# A nanobody interface with the flagellar protein FlbD

The starting design was a 117-residue nanobody set against strands and loops of the flagellar protein FlbD, from the Terrabacteria group. All structures and outcomes described here were predicted by a model, and none was measured in an experiment.

Target sequence: MIELKRLNGEIYYLNPLLIETVEARPDVVITLITGKKLVVANTLDEVLAAFQSAMRLFTPTQVAWEVFKNTRHES

Starting nanobody: QVQLVESGGGLVQAGGSLRLSCAASGIISSISSEAWYRQDPGKQRALVARILKNGGTIYDDSVKGRFTISRDNAKNTVHLQMNSLKPEDTAVYYCNAAGDYYDVYYWGQGTQVTVSS

This is the structural model for those sequences.
Amino acid sequence: MIELKRLNGEIYYLNPLLIETVEARPDVVITLITGKKLVVANTLDEVLAAFQSAMRLFTPTQVAWEVFKNTRHES
Amino acid sequence: QVQLVESGGGLVQAGGSLRLSCAASGIISSISSEAWYRQDPGKQRALVARILKNGGTIYDDSVKGRFTISRDNAKNTVHLQMNSLKPEDTAVYYCNAAGDYYDVYYWGQGTQVTVSS
């Protein structure tokens, strides 16, 4: 689930698998695969970052490697 | 199904004040927030102030302490009191009314605010 803020200030949790497109008009509009269009208070960059984080299958192989390297230095 | 009519724009000297008004008509029961945006030439409209259904307000940092957004629910009218105006406040100001979905997302035609130095 990704956390979004509606224009009325309420927090909204969205299943990212329902997202078809994201546009600025000028508020960010999320078109769902159902045809509904949500308007959110979040910036375009915030929505895209939240989507990328939710959809990662291999959460940061590079981060995991950095943690492994640091652990070996300390041990 | 919602019409928004802006008024109150015009020419004013720096340091002066204007009061913008946005009258809403039509099927307004689905509106959950109203806002004022400004548009500079060649740019997208940018939020200036927003008022929520619960009365909460949001301001752009550049206008905090100078502008006040308010709503008269009896007249379905939203106001922007613009005090201590500066030349950089010169823009076309648009009223916006929004609900939860984009099918309730309406704009007025805009009102020009010009602040002379």
């Amino acid at each position: 689930m990704i956390e979004l803020k509606r224009l009325n200030g309420e927090i909204y949790y969205l299943n990212p698998l329902l997202i078809e497109t994201v546009e600025a008009r000028p508020d960010v509009v999320i078109t769902l695969i159902t045809g509904k269009k949500l308007v959110v208070a979040n910036t375009l960059d915030e929505v895209l970052a939240a989507f990328q984080s939710a959809m990662r299958l291999f959460t940061p192989t590079q981060v995991a490697w950095e943690v492994f390297k640091n652990t070996r230095h300390e041990s | 199904q919602v019409q928004l009519v802006e008024s109150g724009g015009g020419l004013v000297q720096a340091g002066g004040s204007l009061r913008l008004s946005c009258a809403a008509s039509g099927i307004i029961s689905s509106i959950s927030s109203e806002a004022w945006y400004r548009q500079d030439p060649g740019k997208q409209r940018a939020l200036v102030a927003r008022i929520l259904k619960n009365g909460g307000t949001i301001y752009d940092d550049s206008v905090k302490g100078r502008f006040t957004i308010s709503r008269d629910n009896a007249k379905n009218t939203v106001h922007l009191q613009m005090n201590s105006l500066k030349p950089e406040d010169t823009a076309v100001y648009y009223c916006n009314a929004a609900g939860d979905y984009y099918d309730v997302y309406y704009w007025g035609q805009g009102t020009q605010v010009t602040v002379s130095s």

Residues are numbered sequentially along each chain, not by an antibody scheme. The nanobody's third binding loop, CDR3, supplied much of the interface. Its D100 formed a salt bridge with target R6, and Y101 lay against target K36 and L38. Binder Y102 rested among target R25, V29, K37 and V39, while Y105 hydrogen-bonded to target D27 and the backbone of target R25.

Target D27 also engaged R50 of CDR2 and Y37 of the framework. Binder Y37 and W107 lay against target P26, and binder S33 and L52 met target L7 and N8, respectively. Each trial was made from the best design so far, called the current lead, and compared with it.

## 1. Y102→G

The swap Y102→G in CDR3 weakened predicted binding, and the starting design remained the current lead. The tyrosine had contacted target R25, V29, K37 and V39 and shared a backbone hydrogen bond with K37. The glycine variant could not be placed with confidence. Removing the ring probably cost buried surface and loosened the loop.

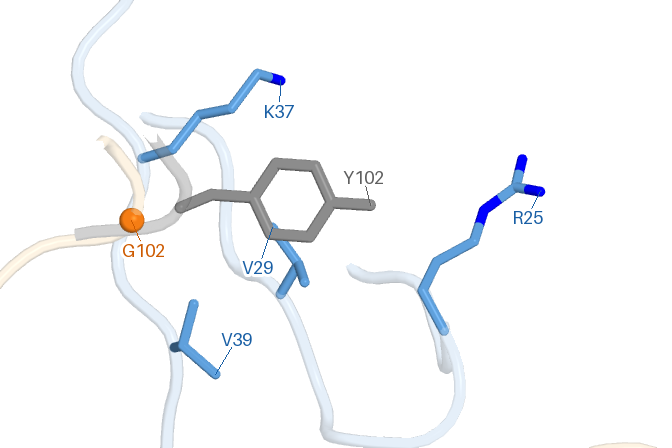
Y102→G is shown with the old side chain in gray, the new residue in orange and target R25, V29, K37 and V39 in blue. Here and below, any dashes link polar atoms that lie close in one sampled model; a bond that most other predictions lack is treated as absent in the text.

## 2. S33→F and A98→V

With S33→F in CDR1 and A98→V in CDR3, predicted affinity fell sharply, and neither swap was kept. S33 had rested on target L7, which A98 only grazed. No reliable binding geometry emerged for the variant. Two larger side chains may have crowded that leucine.

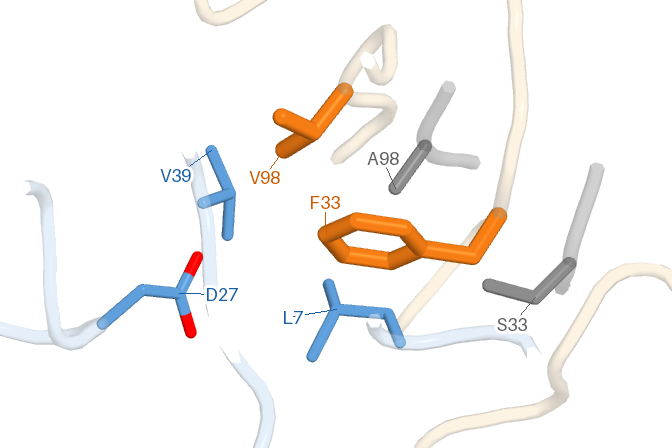
S33→F and A98→V are shown with target L7, D27 and V39.

## 3. D100→Y and D103→E

The CDR3 swaps D100→Y and D103→E raised predicted affinity, and this variant became the current lead. Position 100 lost its salt bridge to target R6, but the tyrosine still lay against that arginine, hydrogen-bonded to target E10 and paired its backbone with that of target V39. Tyrosine can suit such a patch of mixed charge, offering a ring to the arginine and a hydroxyl to the glutamate. Binder E103 only brushed target K37, where D103 had made no steady contact. Y100 therefore seemed the likelier contributor, although the swaps were not separated.

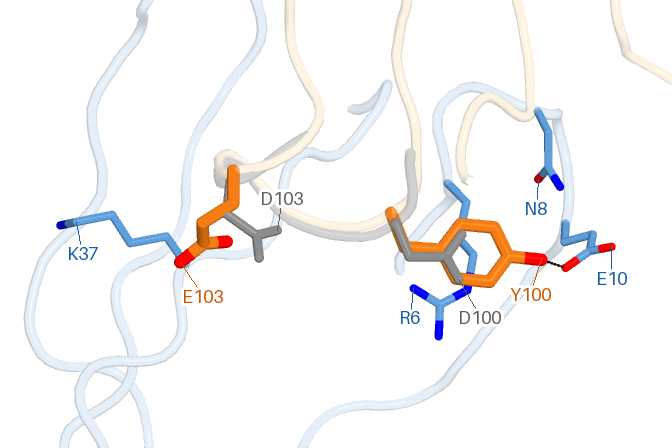
D100→Y and D103→E appear with target R6, N8, E10 and K37.

## 4. R50→I and Y100→W

Combining R50→I with Y100→W made predicted binding much weaker, so the current lead stood. R50 had contacted target L7 and formed a salt bridge with target D27, while Y100 had bonded to target E10. The variant's position was uncertain. Isoleucine cannot pair with a charge and tryptophan lacks the hydroxyl, so either swap could have been responsible.

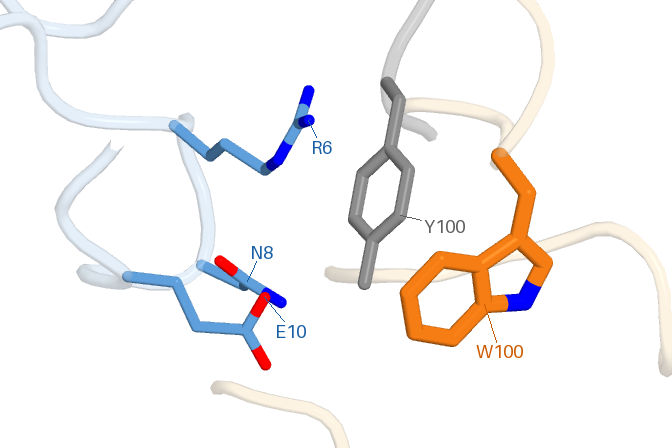
Y100→W is laid onto the earlier design's pose, beside target R6, N8 and E10.

## 5. Y100→D and Y101→D

Predicted affinity was lower after Y100→D and Y101→D, and both were discarded. D100 made a backbone hydrogen bond to target R6 but lost the tyrosine's bonds to target E10 and V39. Whereas Y101 had leaned on target L38, D101 only skimmed target K36, K37 and V39. Binder Y105 also lost its bond to the backbone of target D27. Nearby positive charges apparently did not make short acidic side chains adequate substitutes for the rings.

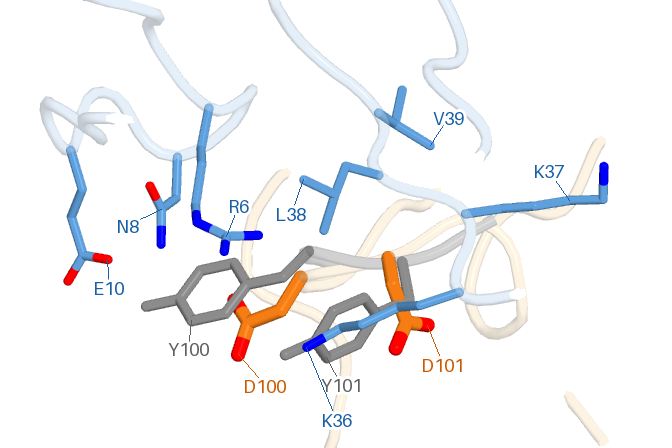
Y100→D and Y101→D are shown among target R6, N8, E10 and K36 to V39.

## 6. Y102→P and Y105→Q

The pair Y102→P and Y105→Q brought a large fall in predicted affinity and was dropped. Both tyrosines had touched target V39, with Y102 bonding to target K37 and Y105 to target R25 and D27. The model found no convincing arrangement without them. Proline restricts the backbone and lacks an amide hydrogen, which may have disrupted pairing with K37, and glutamine offers no aromatic face.

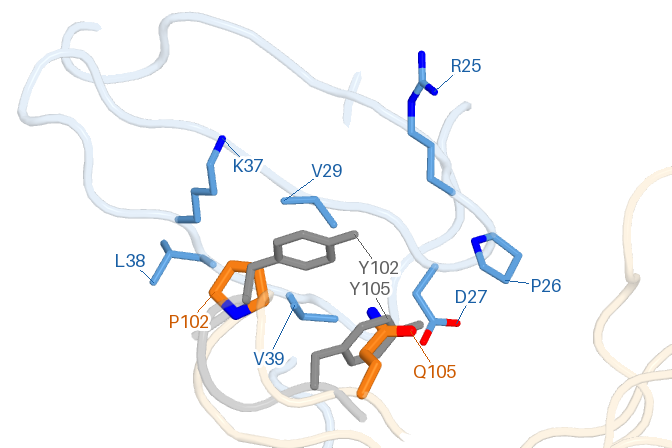
Y102→P and Y105→Q appear with target R25 to D27, V29 and K37 to V39.

## 7. S33→F

On its own, S33→F gave weaker predicted binding and was not retained. The serine had only grazed target L7 in the current lead, whereas phenylalanine pressed against both L7 and N8. Elsewhere, however, binder Y100 lost its hydrogen bond to target E10. The bulky ring may have gained local contact at the price of shifting the wider interface.

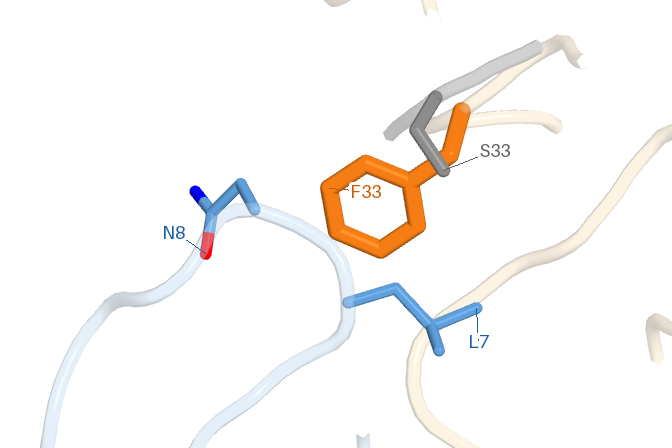
S33→F is shown beside target L7 and N8.

## 8. S33→A and L52→Q

Predicted affinity rose with S33→A and L52→Q, and both swaps passed into the current lead. Alanine settled against target L7, which serine had scarcely reached. In CDR2, glutamine kept the leucine's contact with target N8 and added a hydrogen bond to the L7 backbone. A small nonpolar group and a polar amide plausibly complemented this target loop, though their shares of the gain were unknown. The improvement came despite binder Y37 losing its packing against target D27.

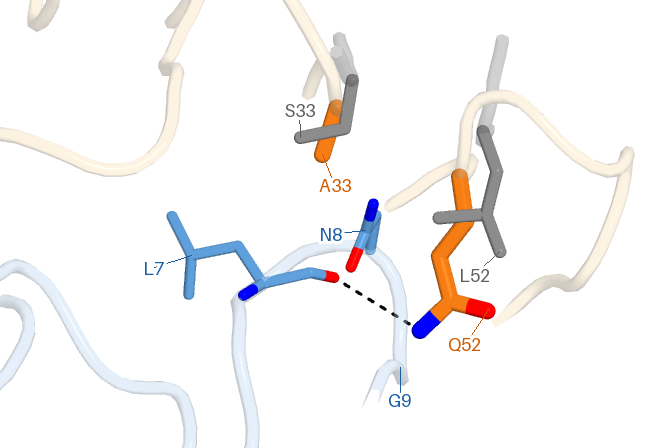
L52→Q and S33→A are shown with target L7, N8 and G9.

## 9. Y101→D and Y102→Q

After Y101→D and Y102→Q, predicted binding was far weaker, leaving the current lead unchanged. Y101 had covered target L38, and Y102 had lain among target R25, V29, K37 and V39. The variant had no dependable placement. Smaller polar groups were probably a poor match for the nonpolar surface of these residues, which includes the carbon chains of arginine and lysine.

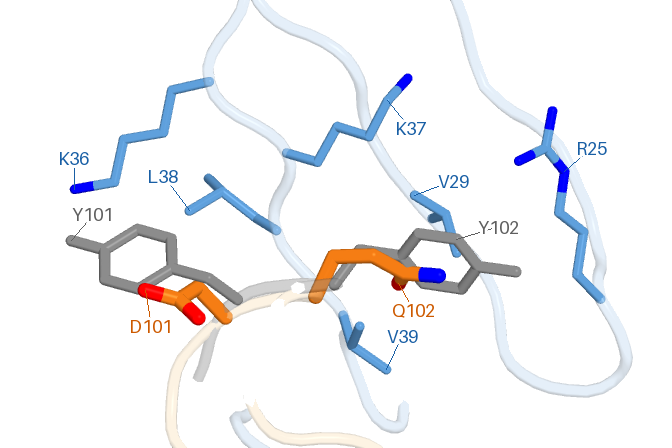
Y102→Q and Y101→D appear with target R25, V29 and K36 to V39.

## 10. A33→L and Y105→D

The swaps A33→L and Y105→D lowered predicted affinity greatly and were set aside. A33 had touched target L7, while Y105 had rested against target P26, D27 and V39 and bonded to R25 and D27. The new contacts could not be resolved with confidence. An aspartate near target D27 may have been repelled, and leucine may have been too large beside L7.

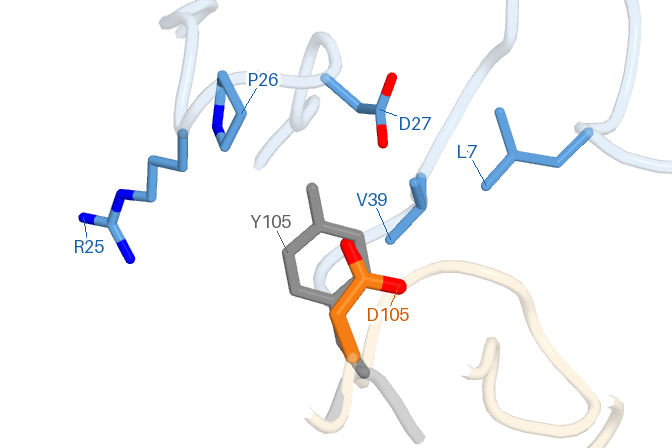
Y105→D is laid onto the earlier design's pose, with target L7, R25 to D27 and V39.

## 11. R50→K and Y105→W

Predicted affinity fell steeply with R50→K and Y105→W, and the current lead was retained. Both original residues had engaged target D27, and the variant was not convincingly positioned. Preserving charge and aromatic character was evidently insufficient. Lysine lacks arginine's forked hydrogen-bonding group, and tryptophan is bulkier than tyrosine, so either might have spoiled the fit around that aspartate.

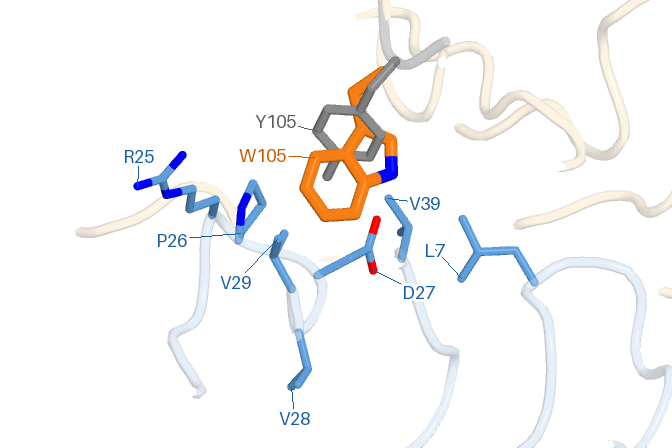
Y105→W is laid onto the earlier design's pose, with target L7, R25 to V29 and V39.

## 12. A33→L and Y100→H

Together, A33→L and Y100→H gave much lower predicted affinity, and neither was carried forward. A33 had met target L7, and Y100 had engaged target R6, E10 and V39, but no trustworthy complex was obtained after the swaps. Histidine may have been too short to reach E10, or leucine may have crowded L7.

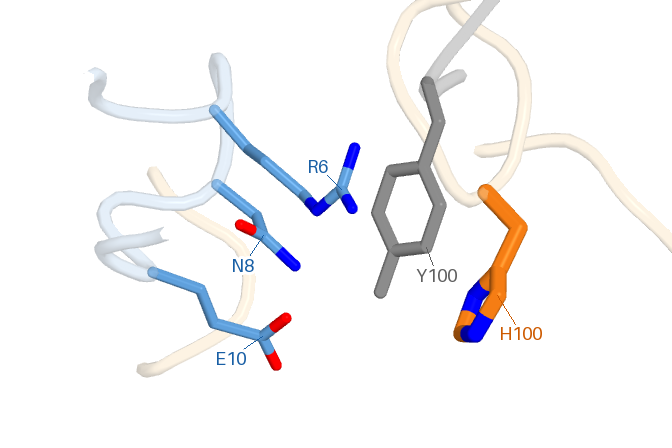
Y100→H is laid onto the earlier design's pose, near target R6, N8 and E10.

## 13. Y101→N and Y105→W

With Y101→N and Y105→W, predicted binding was much weaker, and the pair was rejected. The swaps replaced the ring against target L38 and the tyrosine bonded to target R25 and D27, leaving the binding mode uncertain. Tryptophan at 105 had now featured in two large losses, which suggested a poor fit, although it had a partner swap each time.

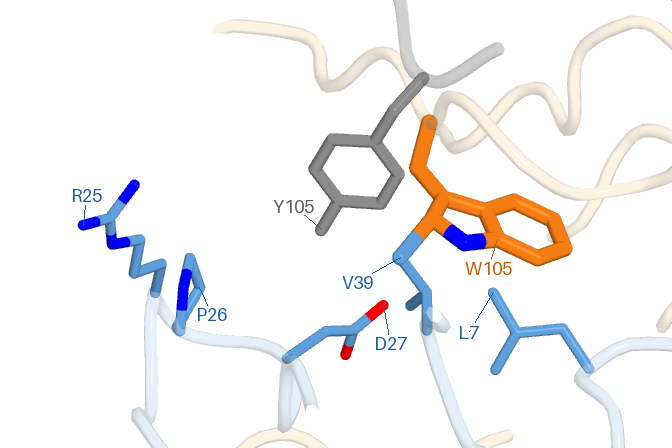
Y105→W is shown with target L7, R25 to D27 and V39.

## 14. Q52→L and Y100→D

Restoring two starting residues through Q52→L and Y100→D lowered predicted affinity, so Q52 and Y100 stayed. Leucine still contacted target N8 but lost the bond to the L7 backbone. Aspartate regained the salt bridge with target R6 and kept the backbone pairing with target V39, but made no bond to target E10. The salt bridge apparently did not compensate for the lost hydrogen bonds and ring contact.

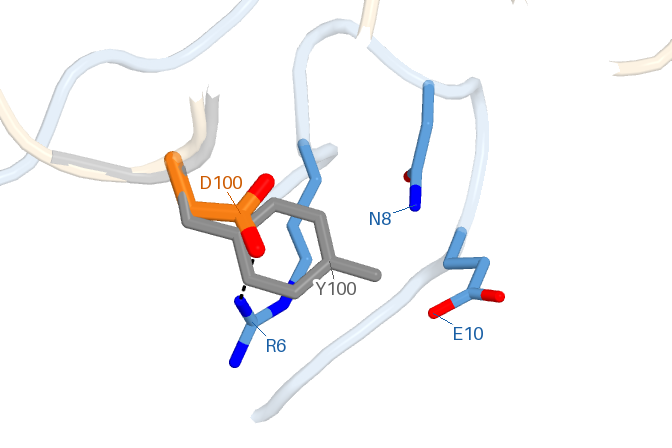
Y100→D appears beside target R6, N8 and E10.

## 15. V104→D

The single CDR3 swap V104→D strengthened predicted binding, and the variant became the current lead. Neither valine nor aspartate made steady contact with the target, so the contacts did not explain the gain. An effect on loop conformation or overall charge was possible.

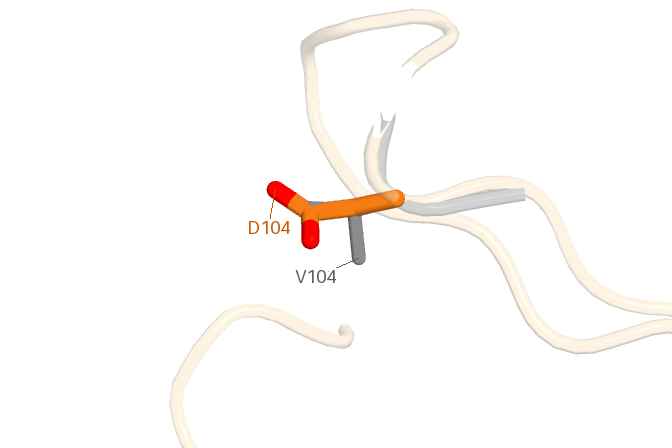
V104→D is shown with no target residue close enough to be drawn.

## 16. Y101→I and Y105→L

Predicted affinity was far lower with Y101→I and Y105→L, and neither was adopted. Y101 had lain against target K36 and L38, while Y105 had touched target V39 and bonded to R25 and D27. The model could not seat the variant reliably. Hydrophobicity alone seemed inadequate at one or both positions, since these branched side chains have neither a flat ring nor a hydroxyl.

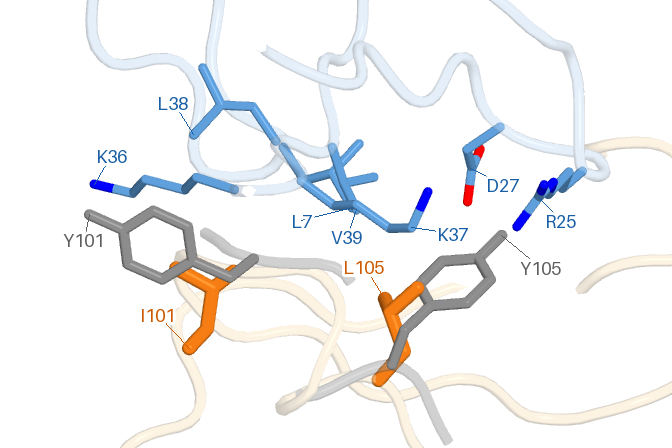
Y105→L and Y101→I appear with target L7, R25, D27 and K36 to V39.

## 17. Y105→F

The swap Y105→F made predicted binding far weaker, and the current lead kept its tyrosine. Y105 had hydrogen-bonded to target D27 and to the backbone at R25 and D27, while resting against D27 and V39. Phenylalanine lacks only the hydroxyl, yet no credible placement remained. This isolated swap pointed to the hydroxyl's hydrogen bonds as central to the modelled interface, consistent with the large loss in every variant that replaced Y105.

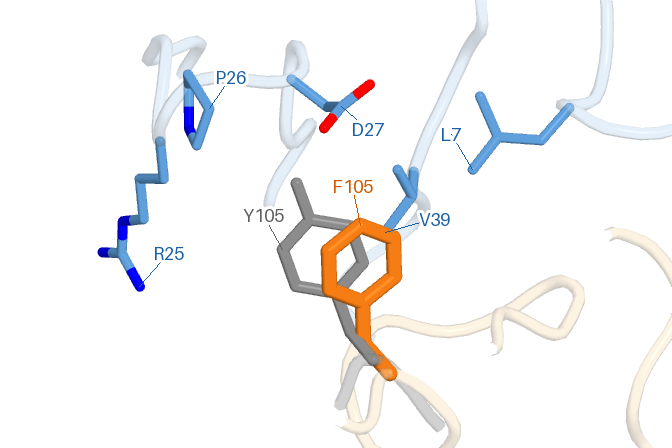
Y105→F is shown with target L7, R25 to D27 and V39.

## The final design and what FlbD favors

The best design came from trial 15 and carried S33→A, L52→Q, D100→Y, D103→E and V104→D. Its predicted binding was far stronger than that of the start, and its interface was modelled with moderate confidence.

Final nanobody: QVQLVESGGGLVQAGGSLRLSCAASGIISSISAEAWYRQDPGKQRALVARIQKNGGTIYDDSVKGRFTISRDNAKNTVHLQMNSLKPEDTAVYYCNAAGYYYEDYYWGQGTQVTVSS

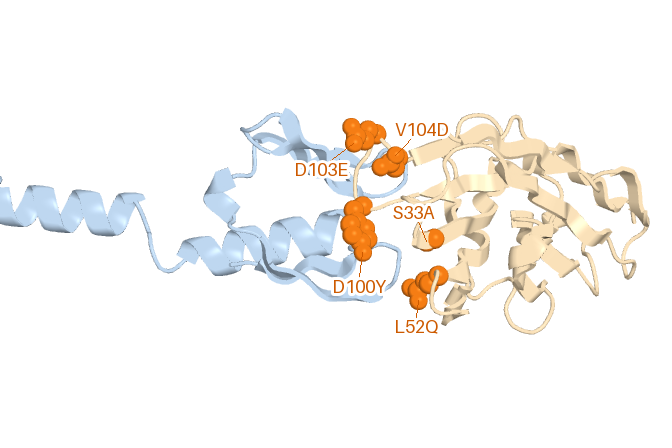
The final complex is shown with the target in pale blue, the binder in pale orange and the side chains that differ from the start as orange spheres.

The predictions favored a binder that surrounded target D27 with polar partners: tyrosine at 105 with its hydroxyl intact, arginine at 50 and the untested framework Y37. They also favored tyrosines at binder positions 100 to 102, with Y100 meeting target R6 and E10, Y101 covering target K36 and L38, and Y102 lying among target R25, V29, K37 and V39. Backbone hydrogen bonds tied this stretch to the target strand at K37 and V39. Single swaps supported Y102 and Y105 directly, whereas the evidence for R50, Y100 and Y101 came from pairs.

Beside target L7 and N8, the preferred combination was a small residue at binder position 33 and a hydrogen-bonding glutamine at 52. Aspartate was favored over valine at 104 despite making no steady contact. The predictions argued against bulk at 33, against trading the CDR3 tyrosines for smaller polar or aliphatic residues, and against even conservative changes to the side chains that met target D27.